# An antibody Fv against HD_1828, replacement by replacement

We began with an antibody Fv modelled against the UPF0125 protein HD_1828 of Haemophilus ducreyi, with both chains gathered around one target loop and its neighbors.

Target: MVSESSQIVVEIIYAYPDQYFLKKISLDQPTTIQNVILQSGILAKYTEIDLRINKVGIFSRPAKLTDYVAHGDRIEIYRPLVADPKEIRRKRAAEQAQKA

Starting design: VH: EVQLLESGGGLVQPGGSLRLSCAASGFTFSEYIMNWVRQAPGKGLEWVSSINEILDRTYYADSVKGRFTISRDNSKNTLYLQMNSLRAEDTAVYYCAGVNPETLPRVWGQGTTVTVSS VL: DIQMTQSPSSLSASVGDRVTITCRSSQRIRNRLNWYQQKPGKAPKLLIFVANNLASGVPSRFRGSGSETDFTLTISGLQPEDSATYYCQQTYNYPVTFGGGTKVEIK

In silico complex, binder last:
Amino acid sequence: MVSESSQIVVEIIYAYPDQYFLKKISLDQPTTIQNVILQSGILAKYTEIDLRINKVGIFSRPAKLTDYVAHGDRIEIYRPLVADPKEIRRKRAAEQAQKA
Amino acid sequence: EVQLLESGGGLVQPGGSLRLSCAASGFTFSEYIMNWVRQAPGKGLEWVSSINEILDRTYYADSVKGRFTISRDNSKNTLYLQMNSLRAEDTAVYYCAGVNPETLPRVWGQGTTVTVSS
Amino acid sequence: DIQMTQSPSSLSASVGDRVTITCRSSQRIRNRLNWYQQKPGKAPKLLIFVANNLASGVPSRFRGSGSETDFTLTISGLQPEDSATYYCQQTYNYPVTFGGGTKVEIK
Repeated sequence: MVSESSQIVVEIIYAYPDQYFLKKISLDQPTTIQNVILQSGILAKYTEIDLRINKVGIFSRPAKLTDYVAHGDRIEIYRPLVADPKEIRRKRAAEQAQKA
Repeated sequence: EVQLLESGGGLVQPGGSLRLSCAASGFTFSEYIMNWVRQAPGKGLEWVSSINEILDRTYYADSVKGRFTISRDNSKNTLYLQMNSLRAEDTAVYYCAGVNPETLPRVWGQGTTVTVSS
Repeated sequence: DIQMTQSPSSLSASVGDRVTITCRSSQRIRNRLNWYQQKPGKAPKLLIFVANNLASGVPSRFRGSGSETDFTLTISGLQPEDSATYYCQQTYNYPVTFGGGTKVEIK
């Protein structure tokens, strides 16, 4: 019996400090990370996610949207980088001042 | 009924250590994101630390990073905060708090008092 | 870090009044804001989560509104038991931060 070998089961997660979306998805064909995300319904629920901005990973390692998933993978959509340009510039100025 | 019960507070000298415990009952402890929140006398609420087992991650306020360690033991339904190198500004009531990340109910303990005095 | 500024820091009002407390964040946080009530000697109690959702067991006279940077807690028909300090909390990003609090007293 080979029906189990033809089906890939993966998880997808997106998290705030106090809430996350976690969903198991069964796939019957080779599927990219991008297509798993599209099938999951997560983009309809969390409209702030923009795959051009939010990075992704598998088991806490960076991954590409074009990578194919394997059975048992957990796909994480990461929170974006800190978005305050003033705070980023202040941090970089302070780091540069320390390089004396 | 849902309960969190802190213990382990007390009077310590600066530079000392304490370990706080928070015993949970009435809910599935392993499903909750757990937190420590403190309140200095006459002051507002300050988040101290969080532990999210689903992501295998811990988080700390800058004021405590490197000195405090959050941990949990799901077999005992207990959250811990190891506090080292204590300072006078760590004086506060320490609350244990949890949130179910799927349904968002919050649970809070009654707090335990830590006094750091030279 | 995301700073949360509450106003007023205190207010005094009569039973039956409508009370408004505001909370402003230093950056956009979508709807990731909670409101807590704390009475002296007690732990905080959740009133509102995710900007505008009433927590279980909380009277309907409490209402949350706002998004992104400007949030409001409204108490319609203030009751004696509403005498407390109120805190907003953002849960958009770490570190989690609270507003400075608003003390509400009954005249």

The structures and outcomes were all computed rather than measured, so every effect on binding is a prediction. Numbering is sequential along each chain.

At the center sat target Asp18, salt-bridged to heavy-chain Arg106 and light-chain Arg32. On one side, CDR-H2 lay against the target's strands, where heavy-chain Arg57 paired with target Glu76. On the other, the light chain reached target Glu48 and Arg79. Each mutant was built from and compared with the reference, the best design so far.

## Heavy-chain L55K, light-chain V96F

Heavy-chain Leu55 rested on target Ile13, and light-chain Val96 on target Pro17. With lysine and phenylalanine in their places, the mutant scored far below the reference. It could not be positioned reliably, so we can only suspect that charge beside Ile13 or crowding at Pro17 was responsible.

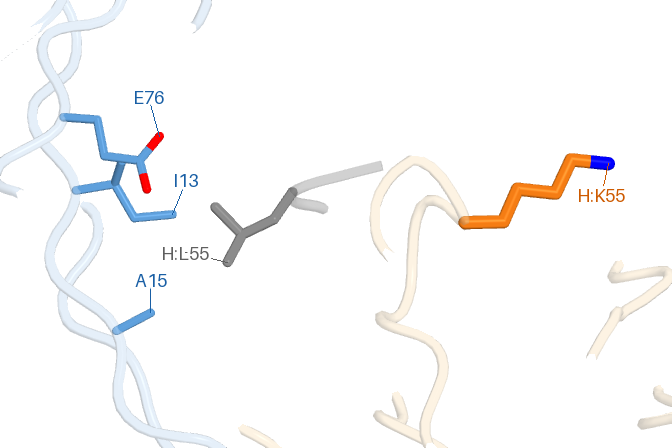
Heavy-chain L55K laid onto the earlier pose, with the old side chain gray, the new one orange, and target Ile13, Ala15 and Glu76 blue. These views use one predicted model apiece and draw its polar contacts as dashes; some don't hold up in repeat predictions, and the text doesn't count them.

## Heavy-chain N100Y, light-chain Y94L

Heavy-chain Asn100 grazed target Asp18, while light-chain Tyr94 lay against target Pro17 and hydrogen-bonded to its backbone. The calculation strongly disfavored this pair of replacements. No dependable pose emerged; removing one ring or adding the other could have been the cause.

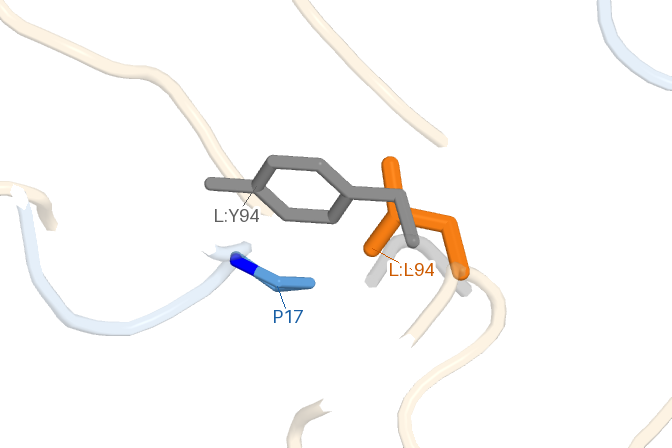
Light-chain Y94L beside target Pro17.

## Heavy-chain I54Y

Heavy-chain Ile54 touched target Tyr20, and its backbone hydrogen-bonded to target Arg74. Tyrosine here scored level with the reference and was not kept. It preserved both contacts and added a hydrogen bond to Tyr20, suggesting room for a ring but little reward.

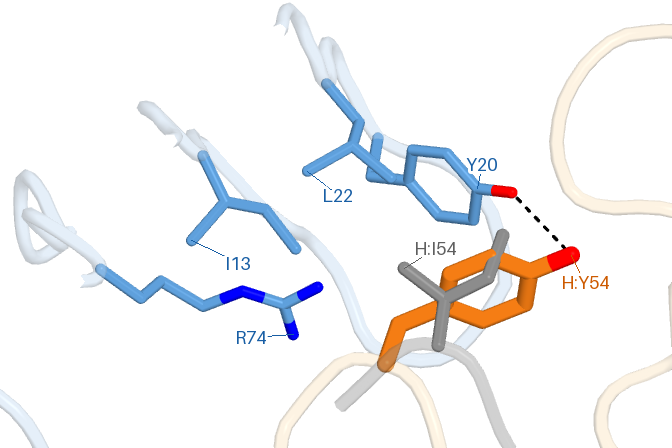
Heavy-chain I54Y among target Ile13, Tyr20, Leu22 and Arg74.

## Heavy-chain I54Y, light-chain Y92I

The same replacement returned, now with isoleucine for light-chain Tyr92, which leaned on target Tyr16 and made a backbone hydrogen bond to target Arg79. The modelled interface deteriorated. Isoleucine kept those contacts, but light-chain Arg32 lost its salt bridge to target Asp18. Since I54Y alone was neutral, Y92I was the likelier cause.

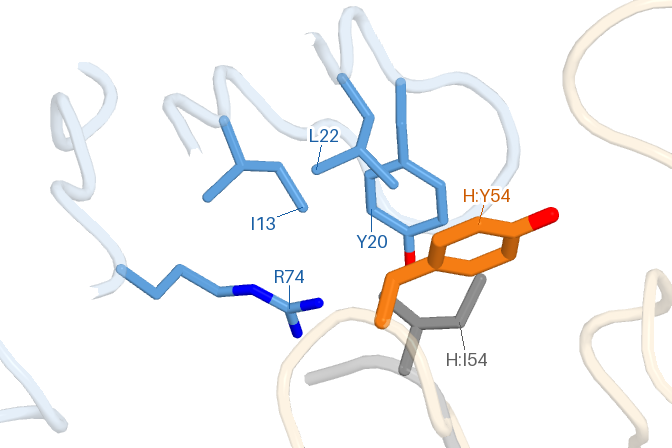
Heavy-chain I54Y in the double mutant, near target Tyr20, Leu22 and Arg74.

## Light-chain T91K

Light-chain Thr91 touched and hydrogen-bonded to target Asp18. What about offering that acid a lysine? The replacement was expected to reduce affinity. No reliable pose was found; perhaps a long cation did not fit beside an aspartate already served by two arginines.

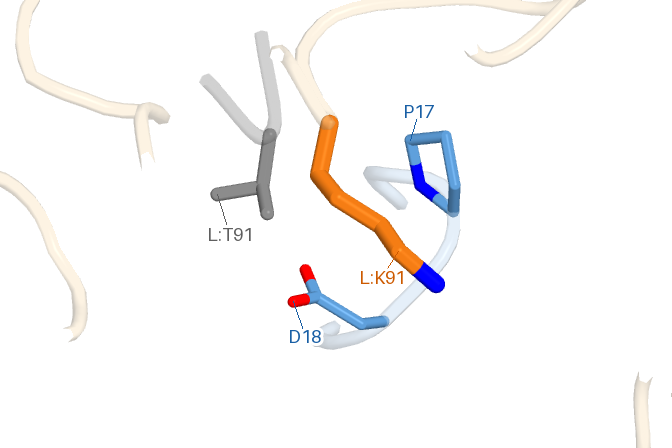
Light-chain T91K with target Pro17 and Asp18.

## Heavy-chain L55W, light-chain R30F

Here rings replaced heavy-chain Leu55, on target Ile13, and light-chain Arg30, salt-bridged to target Glu48. Predicted affinity hardly moved, and the reference stayed. Tryptophan covered target Ile13 and Ala15, while phenylalanine lay against Glu48. The salt bridge was apparently dispensable, or its loss was offset.

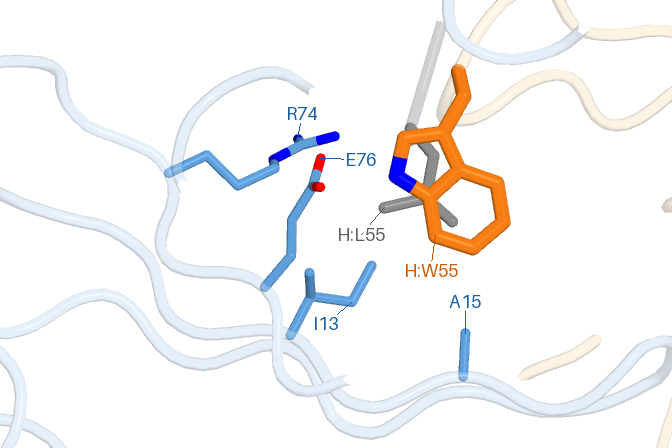
Heavy-chain L55W near target Ile13, Ala15, Arg74 and Glu76.

## Heavy-chain T103S, light-chain R30Y

Light-chain Arg30, the partner of target Glu48, now became tyrosine, and heavy-chain Thr103, which had no lasting target contact, became serine. This mutant scored above the reference and took its place. Tyrosine rested on Glu48, serine stayed out of contact, and heavy-chain Arg106 gained packing against target Asp18. Either replacement might have supplied the benefit.

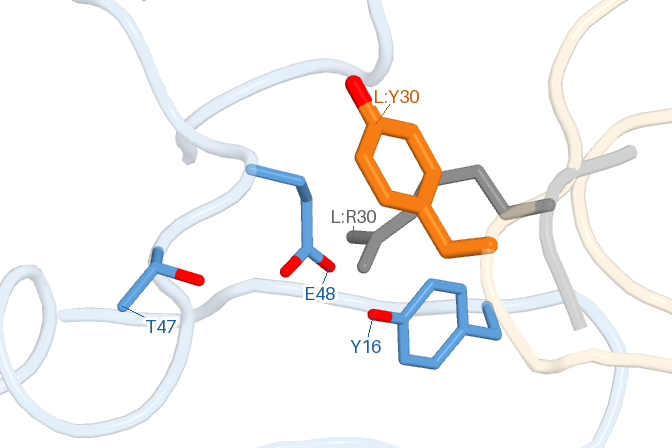
Light-chain R30Y with target Tyr16, Thr47 and Glu48.

## Heavy-chain I33W/P105S

In the heavy chain, Ile33 of CDR-H1 touched only target Asp18, and Pro105 of CDR-H3 made no persistent contact. Their replacements were predicted to stabilize the complex, and both were carried forward. Tryptophan spanned target Pro17, Asp18, Gln19 and Tyr20, and heavy-chain Glu102 gained a hydrogen bond to Tyr20. The broad indole is a tempting explanation, although serine may also have relaxed CDR-H3.

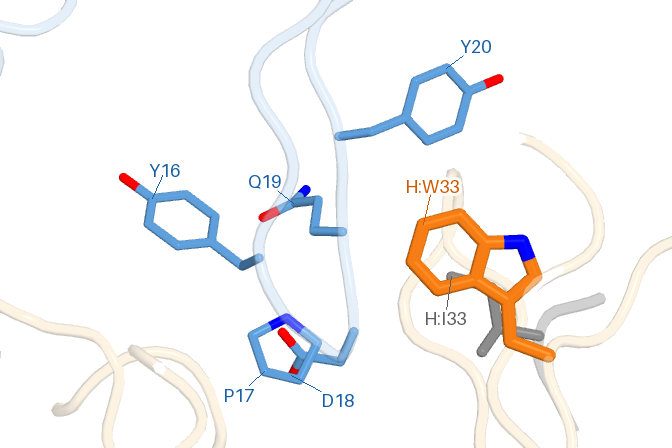
Heavy-chain I33W alongside target Tyr16 through Tyr20.

## Heavy-chain N100H

Heavy-chain Asn100, still just brushing target Asp18, became histidine. The calculation had no real preference, so asparagine remained. Histidine made equally marginal contact, which probably explains the indifference.

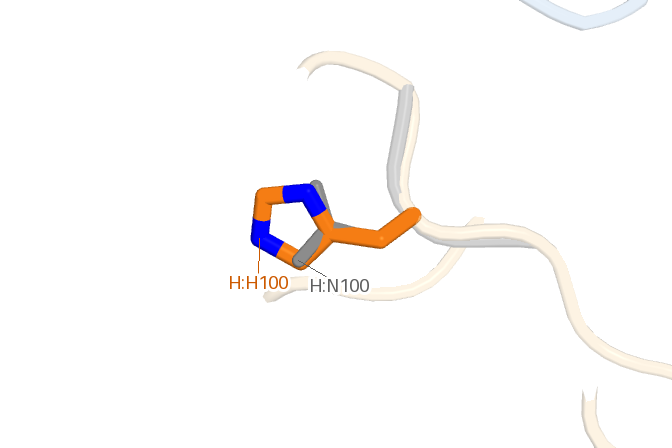
Heavy-chain N100H, with the old binder laid onto the new pose and no target residue close enough to draw.

## Heavy-chain P101S

Next door, heavy-chain Pro101 sat against target Tyr20. Serine left predicted stability about the same and was not adopted. It still touched Tyr20, although heavy-chain Glu102 lost its packing there. Proline's rigidity seemed unnecessary.

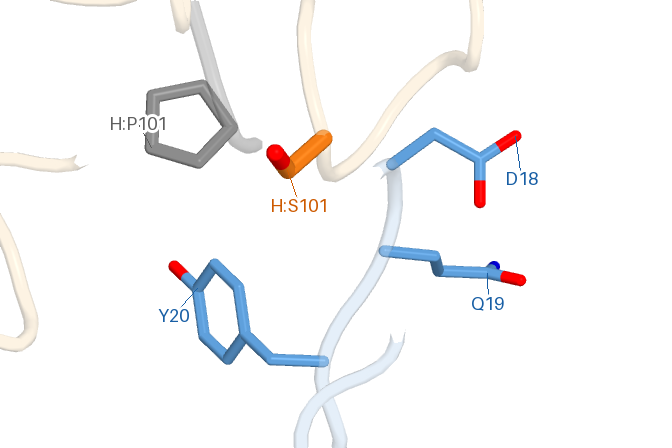
Heavy-chain P101S near target Asp18, Gln19 and Tyr20.

## Heavy-chain N52I

Heavy-chain Asn52, in CDR-H2, had no consistent contact with the target. Isoleucine was expected to enhance affinity, and this mutant became the reference. The new side chain only skimmed target Pro17, so the contacts did not explain the gain.

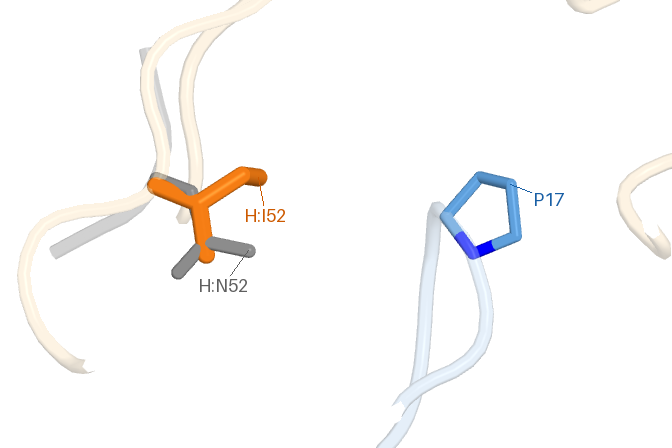
Heavy-chain N52I beside target Pro17.

## Heavy-chain N100S, light-chain Y92E

By now light-chain Tyr92 lay against target Tyr16, Arg79 and Pro80, while heavy-chain Asn100 remained at the fringe of target Asp18. The two replacements were predicted to destabilize the complex. Serine stayed peripheral, and glutamate traded the ring's packing for a salt bridge to Arg79. Meanwhile, light-chain Arg32 left target Asp18 and Gln19 for Tyr16 and Glu48. The new charge pairs probably could not repay those losses.

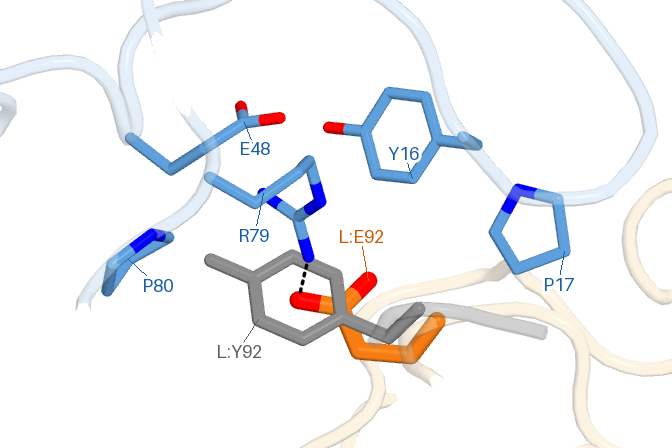
Light-chain Y92E among target Tyr16, Glu48, Arg79 and Pro80.

## Heavy-chain R106Q, light-chain R32K

This mutant altered both arginines that bridged to target Asp18. It scored on a par with the reference, which was retained. Heavy-chain Gln106 lost steady contact, but light-chain Lys32 kept the bridge and a hydrogen bond to target Gln19. One positive partner for Asp18 may have been enough.

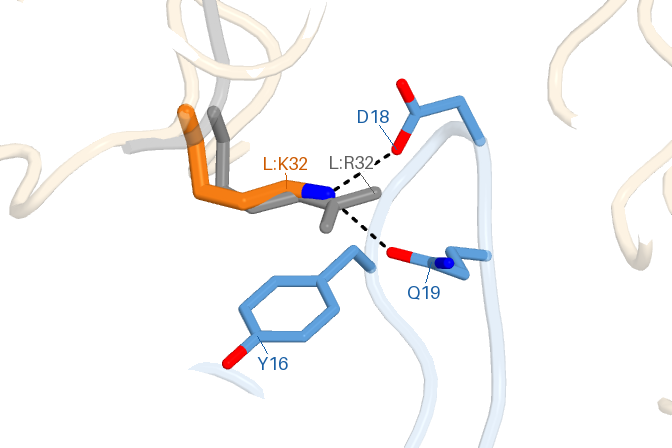
Light-chain R32K with target Tyr16, Asp18 and Gln19.

## Heavy-chain I52S/L55E

Heavy-chain Ile52 grazed target Pro17, and heavy-chain Leu55 covered target Ile13. With serine and glutamate there, the modelled interface deteriorated sharply. Neither held a target contact, and heavy-chain Ile54 let go of target Ile13, Tyr20 and Arg74. This part of CDR-H2 likely needed nonpolar side chains to stay seated.

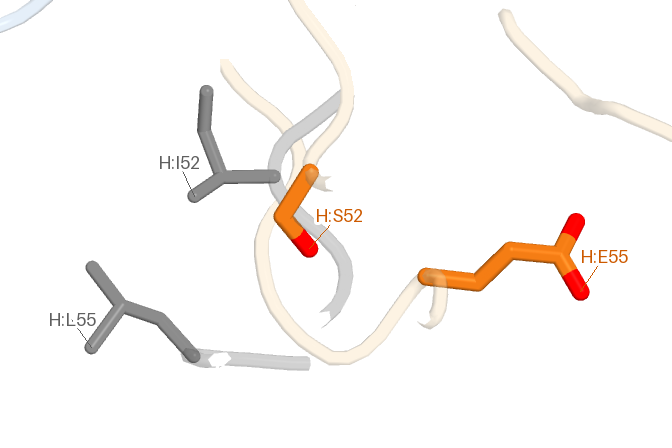
Heavy-chain I52S/L55E, with the old binder laid onto the new pose and no target residue within drawing range.

## Light-chain Y30W/T91S

In the light chain, Tyr30 rested on target Glu48, and Thr91 touched and hydrogen-bonded to target Asp18. The modelled interface held steady, and neither replacement was kept. Tryptophan still met Glu48 and serine preserved the hydrogen bond, suggesting that the hydroxyl mattered more than threonine's methyl group.

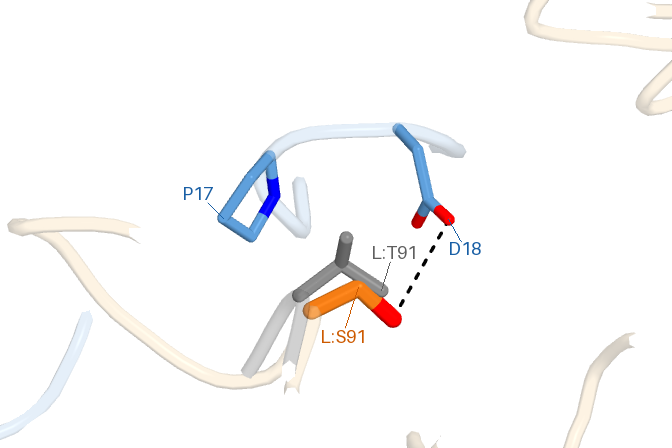
Light-chain T91S beside target Pro17 and Asp18.

## Heavy-chain I54D/V99H

Heavy-chain Ile54 contacted target Ile13 and Tyr20, and heavy-chain Val99 abutted target Asp18. This pair was expected to reduce affinity greatly. Histidine added hydrogen bonding to the central loop, but aspartate kept only the backbone bond to target Arg74, and heavy-chain Leu55 lost Ile13. Charge on a nonpolar patch was a plausible cause, though histidine may have contributed.

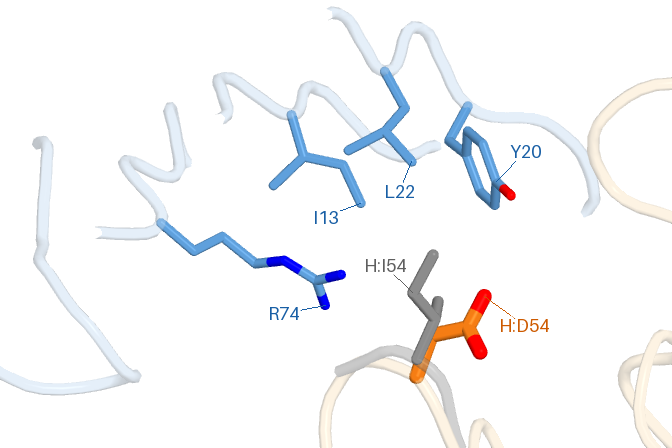
Heavy-chain I54D with target Ile13, Tyr20, Leu22 and Arg74.

## Light-chain T91L/N93P

Light-chain Thr91 hydrogen-bonded to target Asp18, while light-chain Asn93 touched target Arg79 and bonded to the backbone of target Pro80. The mutant scored below the reference. Leucine met target Pro17 and Asp18, and proline reached target Val82, but that packing apparently did not make up for the lost hydrogen bonds.

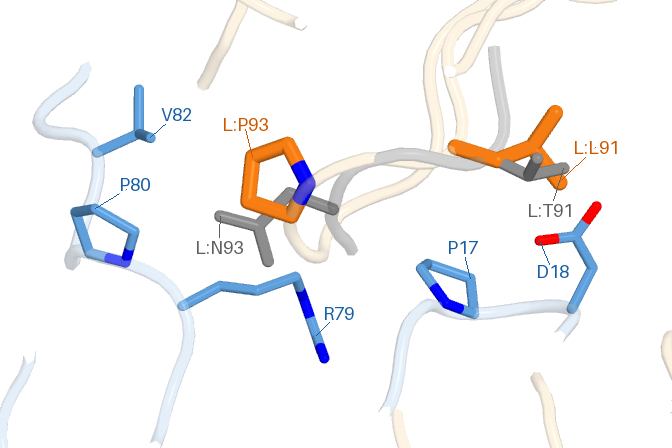
Light-chain T91L/N93P with target Pro17, Asp18, Arg79, Pro80 and Val82.

## Heavy-chain I33W/N52I/T103S/P105S with light-chain R30Y

Together, these retained replacements made the best design, which scored far above the start and had a confidently predicted interface.

Final design: VH: EVQLLESGGGLVQPGGSLRLSCAASGFTFSEYWMNWVRQAPGKGLEWVSSIIEILDRTYYADSVKGRFTISRDNSKNTLYLQMNSLRAEDTAVYYCAGVNPESLSRVWGQGTTVTVSS VL: DIQMTQSPSSLSASVGDRVTITCRSSQRIYNRLNWYQQKPGKAPKLLIFVANNLASGVPSRFRGSGSETDFTLTISGLQPEDSATYYCQQTYNYPVTFGGGTKVEIK

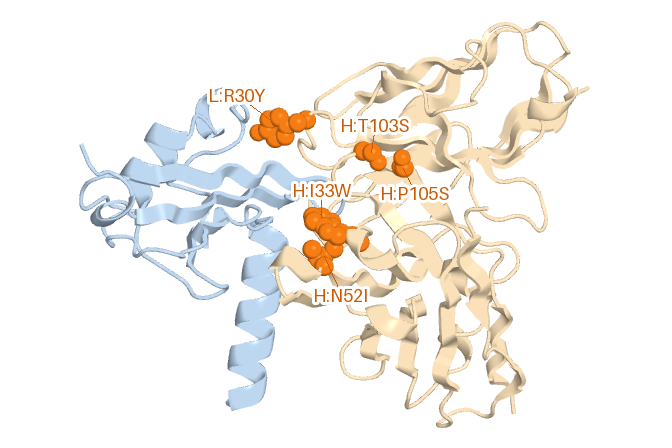
The final complex, with the target pale blue, the binder pale orange and side chains that differ from the start as orange spheres.

So what did this target want? Around target Asp18, the predictions favored a small hydroxyl at light-chain 91 and a salt bridge from light-chain 32. They favored tryptophan across that loop from heavy-chain 33, and tyrosine at light-chain 30, though each arrived with a serine in CDR-H3.

In CDR-H2, they favored isoleucine at heavy-chain 52 and aliphatic or aromatic side chains at heavy-chain 54 and 55, over target Ile13 and Tyr20. They also supported keeping light-chain Tyr92 against target Tyr16 and, more tentatively, light-chain Tyr94 and Val96 against target Pro17.

The mutants to avoid, by these predictions, were those that put charge at heavy-chain 54 or 55, removed the ring at light-chain 92, or gave up the hydroxyl at light-chain 91.